# An antibody against biotin carboxyl carrier protein

A proline on a strand of the target sits among aromatic side chains from both antibody chains, with acidic residues in the loop just beyond it. The target is the biotin carboxyl carrier protein of acetyl-CoA carboxylase from Gammaproteobacteria, and the binder is an Fv. Every structure here is computed, and every binding outcome is a prediction rather than a measurement.

Target sequence: MDIKKINRLIKLVKKTKITELEISNKDESIRINYLNNKYLTNNLNYNLYNKKNTEYKKEKKTKELTGHKIRSPMVGTFYITPNPTSKPFITIGQKINIGDTLCIIEAMKIMNHIESDKSGIIKSILIKNGQPVEFNEPLIIIE

Starting design: VH: QVQLVQSGAEVKKPGASVKVSCKAFGYTFTDLSYHWVRQAPGQGLEWVGWINAYRGIANYAQKFQGRVTMTRDTSISTAYMELSRLRSDDTAVYYCARRTESSFAFGIWGQGTMVTVSS VL: DIQMTQSPSSVSASVGDRVTIACRASESINNRLNWYQQRPGKAPQLLIYAADKLQSGVPSRFSGSGSGTDFTLTINSLQPEDFATYYCQQTKQYPFTFGGGTKLEIK

A model of the two together, with the target as the first chain:
């Protein structure tokens, strides 16, 4: 295992902003994980401008789901799995803690890992894997 | 300001394939998504699918699954849509488009590429 | 798939008139509704996004309204250059779908 080659791979991961790179051969495997926390902690609290368009749409007579809503920090594509062959990050009924990864929002060149800001039980997953989401769109309900 | 320039018109026979290109000009956008929309003569608009040009991952409308392939060449800022096993009802203008920064609305459109499928 | 239904399919009006075009979604799309203008022989151009937000450079005589399933595009004080076909589009979920179009003819 060549340290110079490892350093080049690390630079490649940082340059391309991918979240994970894995290279393996018969004798060894290298896995590099690059987590960009800045995008995961982008503040949802300042985005109050769009509230007027969602709440009164419940003309369907269904009881509104209550609980803590995890919202998208950006326009992008929602993923419930870290890659196409992996198990979902969460399932309905799962107990989760603050800081647990719930989903990914892919936008531009980045994959934003969305972490829970509350402990509790996954009540609902509102978006299907691979579907578009807009700023401040509810993704997941916890309680 | 981003501009999308598409390849020229094509005439094809049934059963053939066509590959339409869409080249992006301009430097102000970081979103590398390309959407494809077609319009048969005298008809409305139909979304074909999209590609994330950075990751190379595409998503197609069910109607086109198995016949459409979307690719890109990031070195020349160009996206491609290839449609195979062409039928006469594939005759249409094919547009590429890109979303705005704030929504999935298509703010930038290519000029369109006429594809004619006839015997 | 979310079906989008536009009405009317065509409308004839005079310069200065107020024209309203309706668009209905088969299920709630919240505010994820866009409006496009397509002049003959041209690519579509974005007019309205997020149901009621005017795209930059679009004249203020255009406005959008609605939420959920029912949406309208309104053109106040119709101008000769407004002769075109208008399409609504939902972007709530893939596949993105368009209304059938409304052809606006100037008397």
């Amino acid at each position: 295992m060549d340290i110079k080659k490892i350093n080049r791979l690390i630079k490649l991961v940082k340059k391309t902003k991918i979240t994970e790179l894995e290279i393996s051969n018969k004798d060894e495997s290298i896995r590099i994980n690059y987590l960009n926390n800045k995008y995961l902690t982008n503040n949802l609290n300042y985005n109050l401008y769009n509230k007027k368009n969602t709440e009164y749409k419940k003309e369907k007579k269904t009881k509104e789901l209550t609980g803590h809503k995890i919202r998208s920090p950006m326009v992008g594509t929602f993923y419930i799995t870290p890659n196409p062959t992996s198990k979902p990050f969460i399932t309905i009924g799962q107990k989760i803690n603050i800081g647990d990864t719930l989903c990914i929002i892919e936008a531009m060149k980045i994959m934003n890992h969305i972490e829970s800001d509350k402990s509790g039980i996954i009540k609902s997953i509102l978006i299907k894997n691979g579907q578009p989401v807009e700023f401040n769109e509810p993704l997941i309900i916890i309680e | 300001q981003v501009q999308l320039v598409q390849s020229g018109a094509e005439v094809k026979k049934p059963g053939a394939s066509v590959k339409v290109s869409c080249k992006a000009f301009g430097y102000t956008f970081t979103d590398l998504s390309y959407h494809w929309v077609r319009q048969a003569p005298g008809q409305g608009l139909e979304w074909v699918g999209w590609i994330n040009a950075y990751r190379g991952i595409a998503n197609y409308a069910q109607k086109f699954q198995g016949r459409v392939t979307m690719t890109r060449d990031t070195s020349i800022s160009t996206a491609y849509m290839e449609l195979s096993r062409l039928r006469s009802d594939d005759t249409a203008v094919y547009y590429c488009a890109r979303r705005t920064e704030s929504s999935f609305a298509f703010g930038i459109w290519g000029q369109g590429t006429m594809v004619t499928v006839s015997s | 798939d979310i079906q989008m239904t536009q009405s009317p399919s065509s409308v004839s009006a005079s310069v200065g008139d107020r024209v309203t075009i309706a668009c209905r979604a088969s299920e709630s799309i919240n505010n994820r509704l866009n409006w496009y203008q397509q002049r003959p022989g041209k690519a579509p151009q974005l007019l309205i996004y997020a149901a009621d937000k005017l795209q930059s450079g679009v004249p203020s005589r255009f406005s959008g309204s609605g939420s959920g399933t029912d949406f309208t595009l309104t053109i106040n004080s119709l101008q000769p250059e407004d002769f075109a076909t208008y399409y609504c589009q939902q972007t709530k979920q893939y596949p993105f779908t368009f209304g059938g179009g409304t052809k606006l003819e100037i008397k």

H: and L: mark heavy- and light-chain residues, and target residues have no prefix. Numbering is sequential along each chain. Each step mutates the parent, the best design so far.

At the start, H:F104, L:Y94 and L:F96 surround the proline, P132. L:R32 forms salt bridges with E134 and E137, while CDR-H2 meets E106, K109 and M111.

## CDR-H2 and the surrounding loops

Step 1 combines H:N52M, H:Y54H, H:R55Y and L:R32K, and predicted affinity is far lower. In the parent, H:N52 hydrogen-bonds to E106, H:R55 forms a salt bridge with it, and H:Y54 rests against K109. Methionine and tyrosine probably suit that glutamate less well, and lysine may not span E134 and E137 as arginine does. The variant cannot be placed reliably, and no single mutation can be blamed.

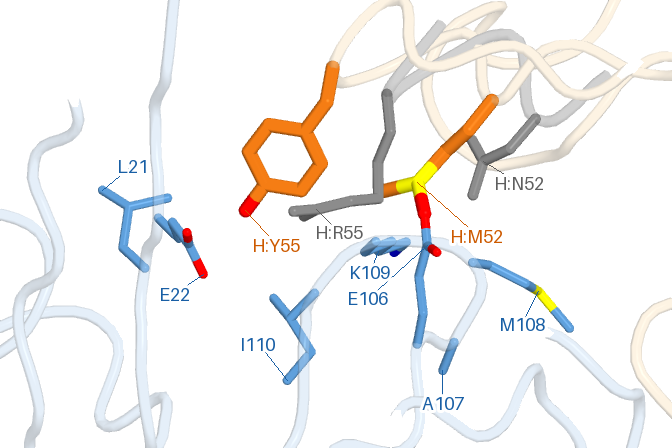
H:R55Y and H:N52M near E106, M108 and K109, with old side chains gray, new ones orange and target residues blue. Only one of the repeated predictions is pictured each time, with dashes for its possible hydrogen bonds; some don't hold up in repeat predictions, and the text doesn't count them.

Step 2, H:L32Y, leaves predicted affinity about the same. Neither side chain at this CDR-H1 position keeps a steady hold on the target. The antibody shifts and H:R55 stops packing against E106, with little net effect. The parent is kept.

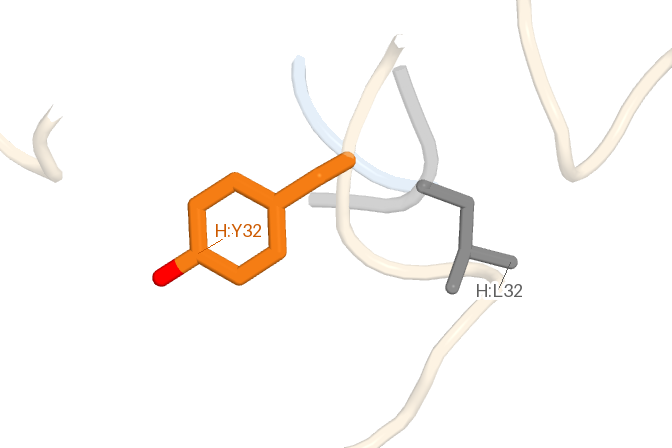
H:L32Y, with the old binder overlaid on the new pose and no target residue close enough to draw.

## CDR-H3 and the light-chain loops

Step 3, H:E101L, gives a poorer predicted binder. The glutamate in CDR-H3 only grazes V75, and the leucine variant has no dependable placement. So faint a contact does not explain the loss.

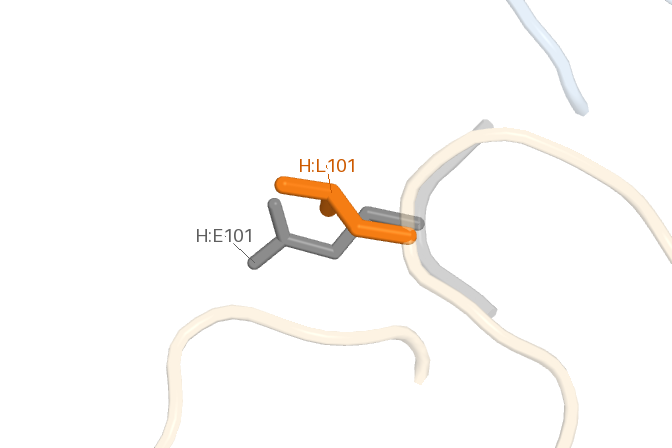
H:E101L overlaid on the parent's pose, with no target residue close enough to draw.

Step 4 pairs L:S28R with L:F96L, and predicted affinity is much lower. L:S28 in CDR-L1 has no lasting target contact, whereas L:F96 in CDR-L3 lies against P132. Aromatic faces pair well with proline rings, so losing the phenylalanine is the likelier cause. However, the mutations are not separated, and the variant's binding geometry is uncertain.

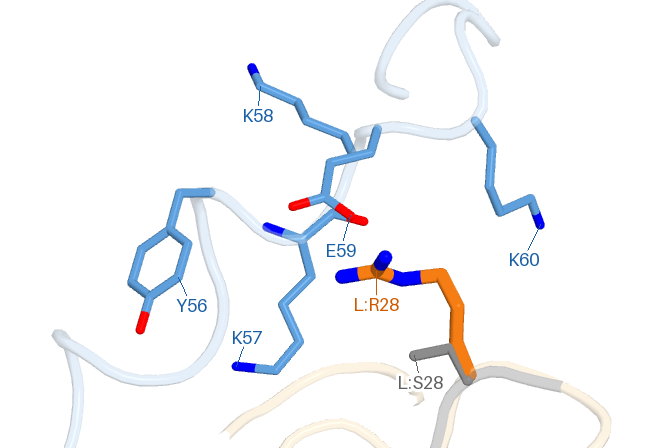
L:S28R overlaid on the parent's pose, near the target stretch from Y56 to K60.

Step 5 makes H:R99K, H:S103M, L:T91D and L:F96W, yielding a far poorer predicted binder. In the parent, H:R99 brushes V75, H:S103 brushes V75 and E134, and L:T91 sits at the edge of P132 and E134. Aspartate could repel E134, while methionine and tryptophan could crowd the site. With no trustworthy model of the complex, these remain possibilities.

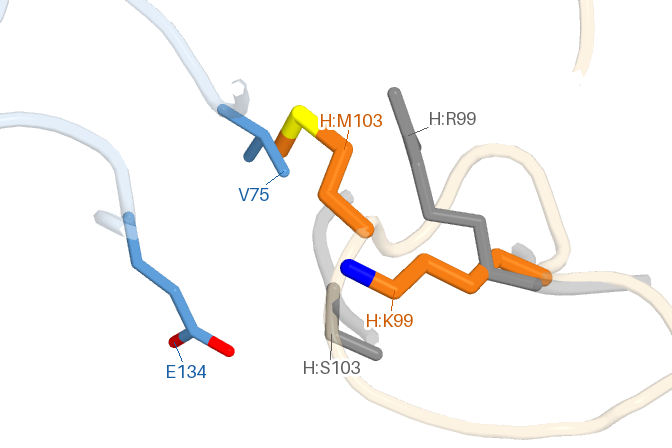
H:S103M and H:R99K overlaid on the parent's pose, beside V75 and E134.

Step 6 is L:F96W alone, and predicted affinity is far lower. Where phenylalanine fits against P132, tryptophan leaves the antibody without a clear placement. This mutation could therefore account for step 5 by itself, although its companions there may also do harm. Being aromatic is not enough at this position, and ring size probably matters too.

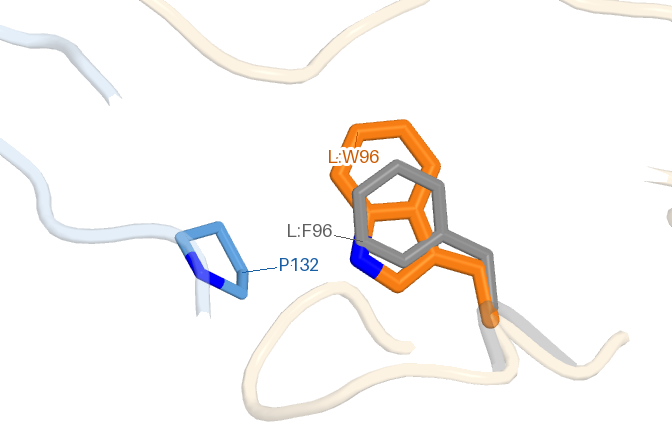
L:F96W overlaid on the parent's pose, next to P132.

## The contacts around E106 and P132

With H:W50G and H:R55E, step 7 produces a poorer predicted binder. In CDR-H2, H:W50 lightly touches T77, while H:R55 lies along M111 and pairs with E106. The charge reversal would set one acid against another, and glycine removes a large ring that may support the loop. Either could contribute, and the new contacts cannot be read with confidence.

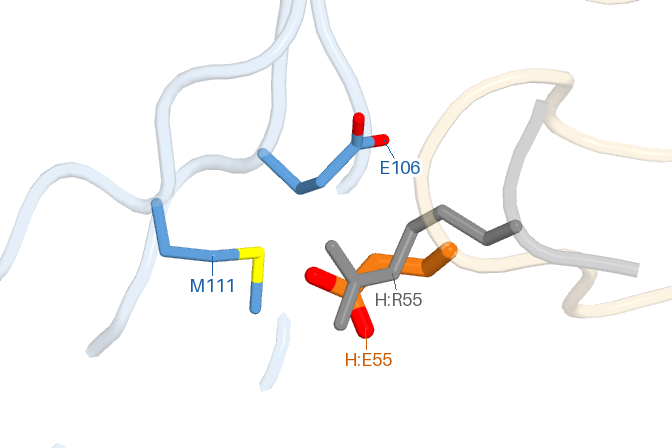
H:R55E with target residues E106 and M111.

Step 8 joins H:F104L to L:Y94G, and the result is a much poorer predicted binder. H:F104 in CDR-H3 covers V75, G76 and P132. L:Y94 in CDR-L3 lies against Q131 and P132, and its backbone hydrogen-bonds to Q131. No convincing complex emerges for the variant, plausibly because removing both rings strips away much of the packing around the proline.

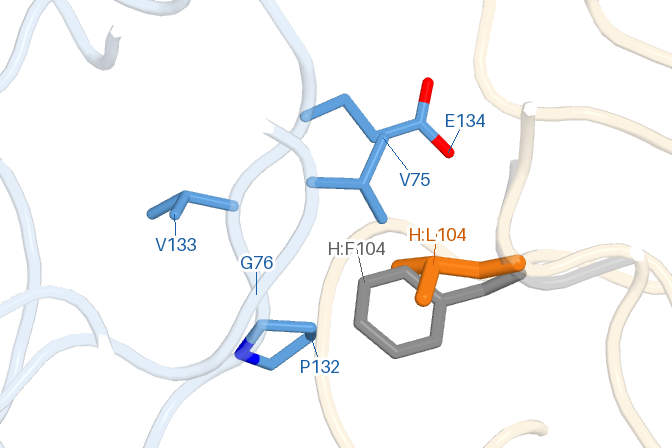
H:F104L overlaid on the parent's pose, among V75, G76, P132, V133 and E134.

Step 9 introduces H:S102F and H:F104S, and predicted affinity falls steeply. H:S102 only skims V75 in the parent, while a serine at H:104 would be too small to cover V75, G76 and P132. A ring elsewhere in the loop apparently does not compensate, though the variant's placement is too uncertain to show this.

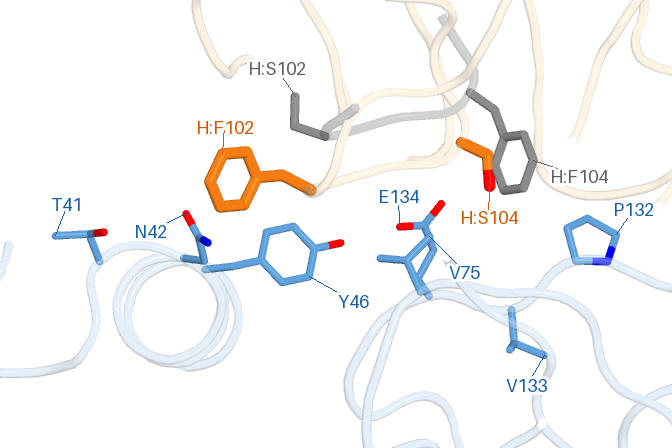
H:F104S and H:S102F, with target residues including Y46, V75, P132 and E134.

Step 10, L:T91R, makes a far poorer predicted binder. This CDR-L3 threonine makes only glancing contact with P132 and E134. Arginine might seem a natural partner for the glutamate, but no reliable bound arrangement results. It may be too long for the space, or it may compete with L:R32, which already pairs with E134.

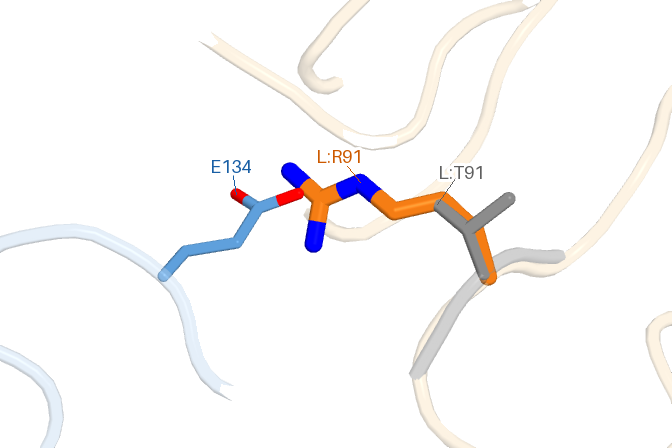
L:T91R overlaid on the parent's pose, beside E134.

Step 11 combines H:R55H with H:F104W, and predicted affinity is higher. In a shifted pose, H:W104 still covers V75, G76 and P132 and now reaches E134. It hydrogen-bonds to the backbone of V133, which a phenylalanine ring cannot do, and its own backbone bonds to E134. H:H55 trades the E106 salt bridge for a hydrogen bond and rests against L40. The tryptophan's added contacts are an appealing explanation, but its effect is not isolated. Both mutations enter the parent.

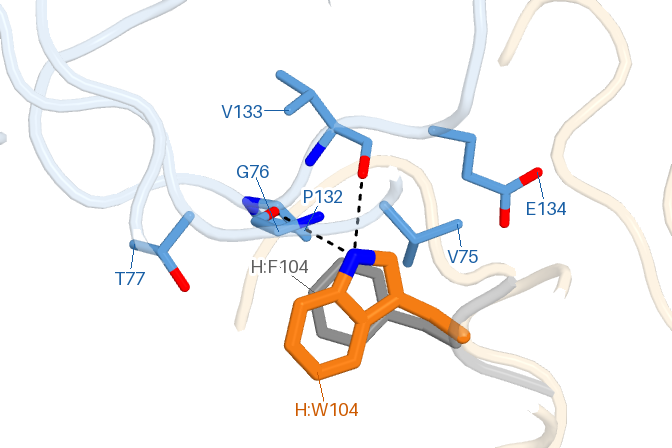
H:F104W among V75, G76, P132, V133 and E134, with the old binder overlaid on the new pose.

Step 12 brings H:F29H, H:H55P, H:A58F and H:N59Q, and predicted affinity is lower. In the parent, H:F29 in CDR-H1 leans on M108, H:A58 grazes N43 and H:N59 meets Y46. After the mutations the antibody moves, H:H29 merely brushes K109, and the mutated CDR-H2 positions lose steady contact. Proline also cannot supply the histidine's hydrogen bond to E106. These losses probably add up, and the parent stays.

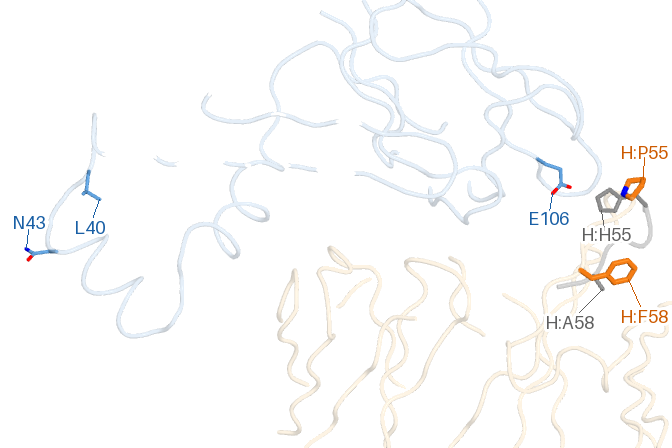
H:H55P and H:A58F with L40, N43 and E106.

Step 13, L:Y94W, gives a better predicted binder. The parent's tyrosine lies against Y46 and P132, with a backbone hydrogen bond to Q131. As the pose adjusts, tryptophan keeps that bond and the proline contact, packs against Q131 in place of Y46, and adds a hydrogen bond to the backbone of G130. The gain belongs to this mutation, probably because indole offers both a broad face and an NH donor. It is carried forward.

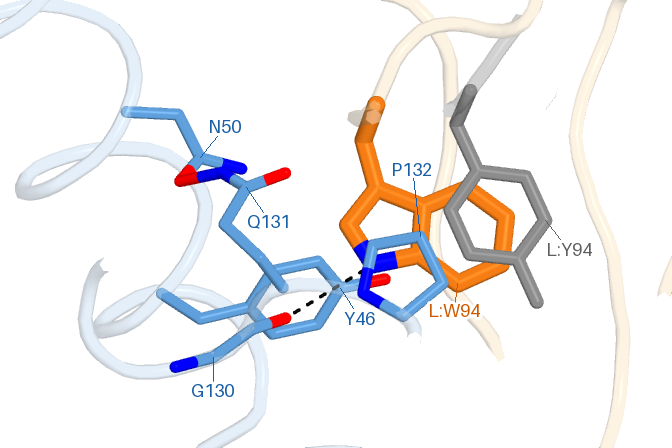
L:Y94W with Y46, G130, Q131 and P132.

## The loops at E134 and M108

Step 14, H:S102Y, makes no appreciable difference to predicted affinity. Serine grazes V75 and E134, and tyrosine adds only a light touch on F135. The antibody shifts, and H:Y54 loses a hydrogen bond that it makes to E20 in the parent. The ring appears to find little to hold, and the parent is unchanged.

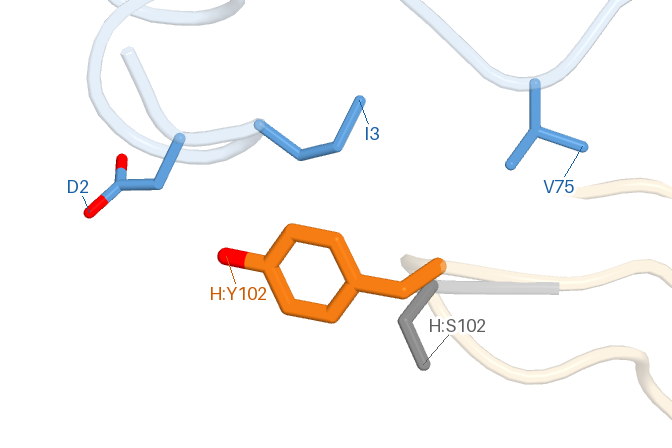
H:S102Y near D2, I3 and V75, with the old binder overlaid on the new pose.

Step 15 makes H:T30W, H:D31R, H:N52F and L:R32N, and the variant is a far poorer predicted binder. In the parent, H:D31 forms a salt bridge with K109, and L:R32 pairs with E134 and E137. H:T30 brushes M108, and H:N52 brushes E106 and M108. The variant has no credible placement. Disrupting charge pairs on both chains is a likely cause, though the added bulk may also matter.

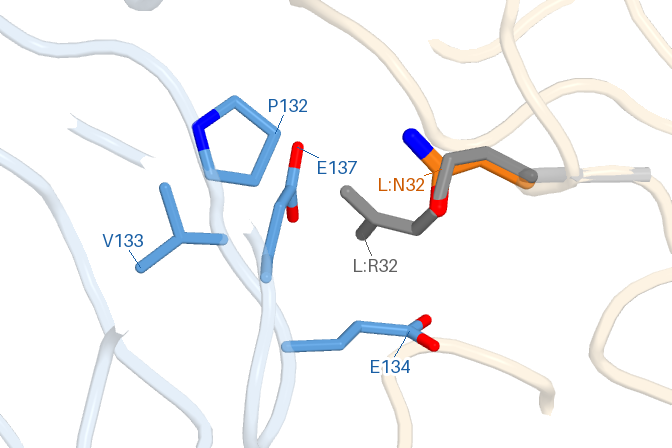
L:R32N overlaid on the parent's pose, near P132, V133, E134 and E137.

In step 16, L:R32L alone sends predicted affinity far lower. The CDR-L1 arginine both packs against E134 and E137 and balances their charge. Leucine can offer only nonpolar surface, and the complex is no longer well defined. This supports the inference that the acidic loop needs its arginine partner, and suggests a contributor to steps 1 and 15.

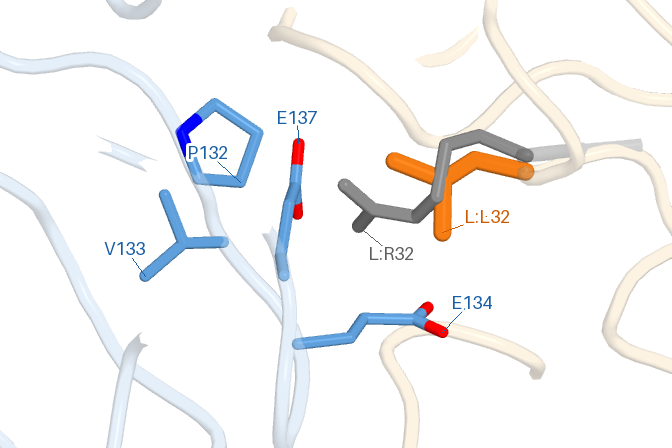
L:R32L overlaid on the parent's pose, near P132, V133, E134 and E137.

Step 17 combines H:L32Y, H:A53V, H:S102Y and H:S103G, and predicted affinity is higher. H:Y102 now rests against F135, and their backbones share a hydrogen bond. H:G103, like the serine before it, only skims V75 and E134, while H:Y32 and H:V53 lightly touch M108. In the shifted pose, H:N52 and H:Y54 settle against M108, and H:N52 hydrogen-bonds to its backbone. Contacts from H:Y54 to E20, H:H55 to L40 and H:I57 to N43 disappear.

H:L32Y and H:S102Y are each neutral when tried alone, so context seems to matter. Glycine may let CDR-H3 bend toward F135, but no variant isolates that effect or that of H:A53V. All four mutations are kept.

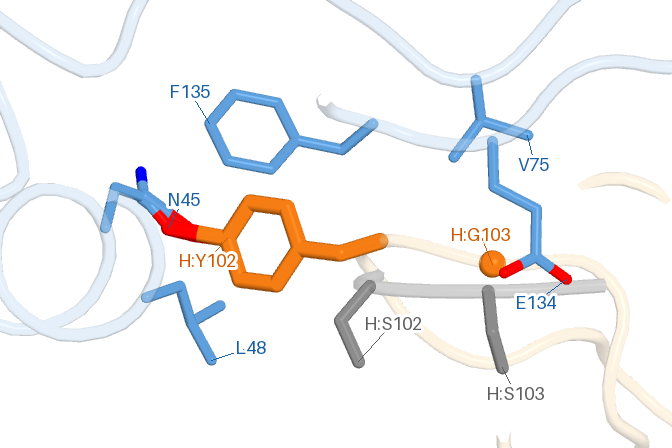
H:S102Y and H:S103G near V75, E134 and F135, with the old binder overlaid on the new pose.

## The whole interface

The design from step 17 is the best overall. It carries H:L32Y, H:A53V, H:R55H, H:S102Y, H:S103G, H:F104W and L:Y94W. Its predicted affinity is far higher than the starting design's, and its interface is modelled with moderate confidence.

Final design: VH: QVQLVQSGAEVKKPGASVKVSCKAFGYTFTDYSYHWVRQAPGQGLEWVGWINVYHGIANYAQKFQGRVTMTRDTSISTAYMELSRLRSDDTAVYYCARRTEYGWAFGIWGQGTMVTVSS VL: DIQMTQSPSSVSASVGDRVTIACRASESINNRLNWYQQRPGKAPQLLIYAADKLQSGVPSRFSGSGSGTDFTLTINSLQPEDFATYYCQQTKQWPFTFGGGTKLEIK

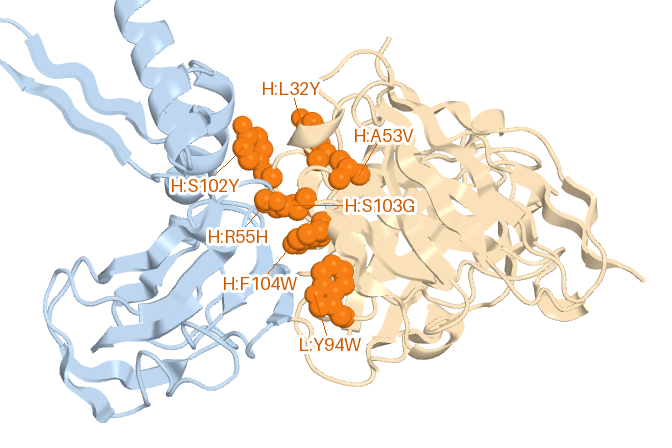
The final complex, with the target pale blue, the binder pale orange and side chains that differ from the start as orange spheres.

The predictions favor an aromatic enclosure around P132. Tryptophan suits L:94 and, with less direct evidence, H:104, where it packs broadly and hydrogen-bonds to the target backbone. At L:96 they favor phenylalanine, and at L:32 an arginine facing E134 and E137.

Around this core, the best model has H:R99 against V75, H:Y102 against F135 with glycine next to it, and H:N52 and H:Y54 on the M108 loop. Support for these choices comes from contacts and combined mutations, so it is less certain.

The predictions most clearly disfavor tryptophan at L:96, arginine at L:91 and leucine at L:32. The combined mutations also argue against smaller, nonaromatic side chains around the proline, and against placing like charges opposite E106 or K109.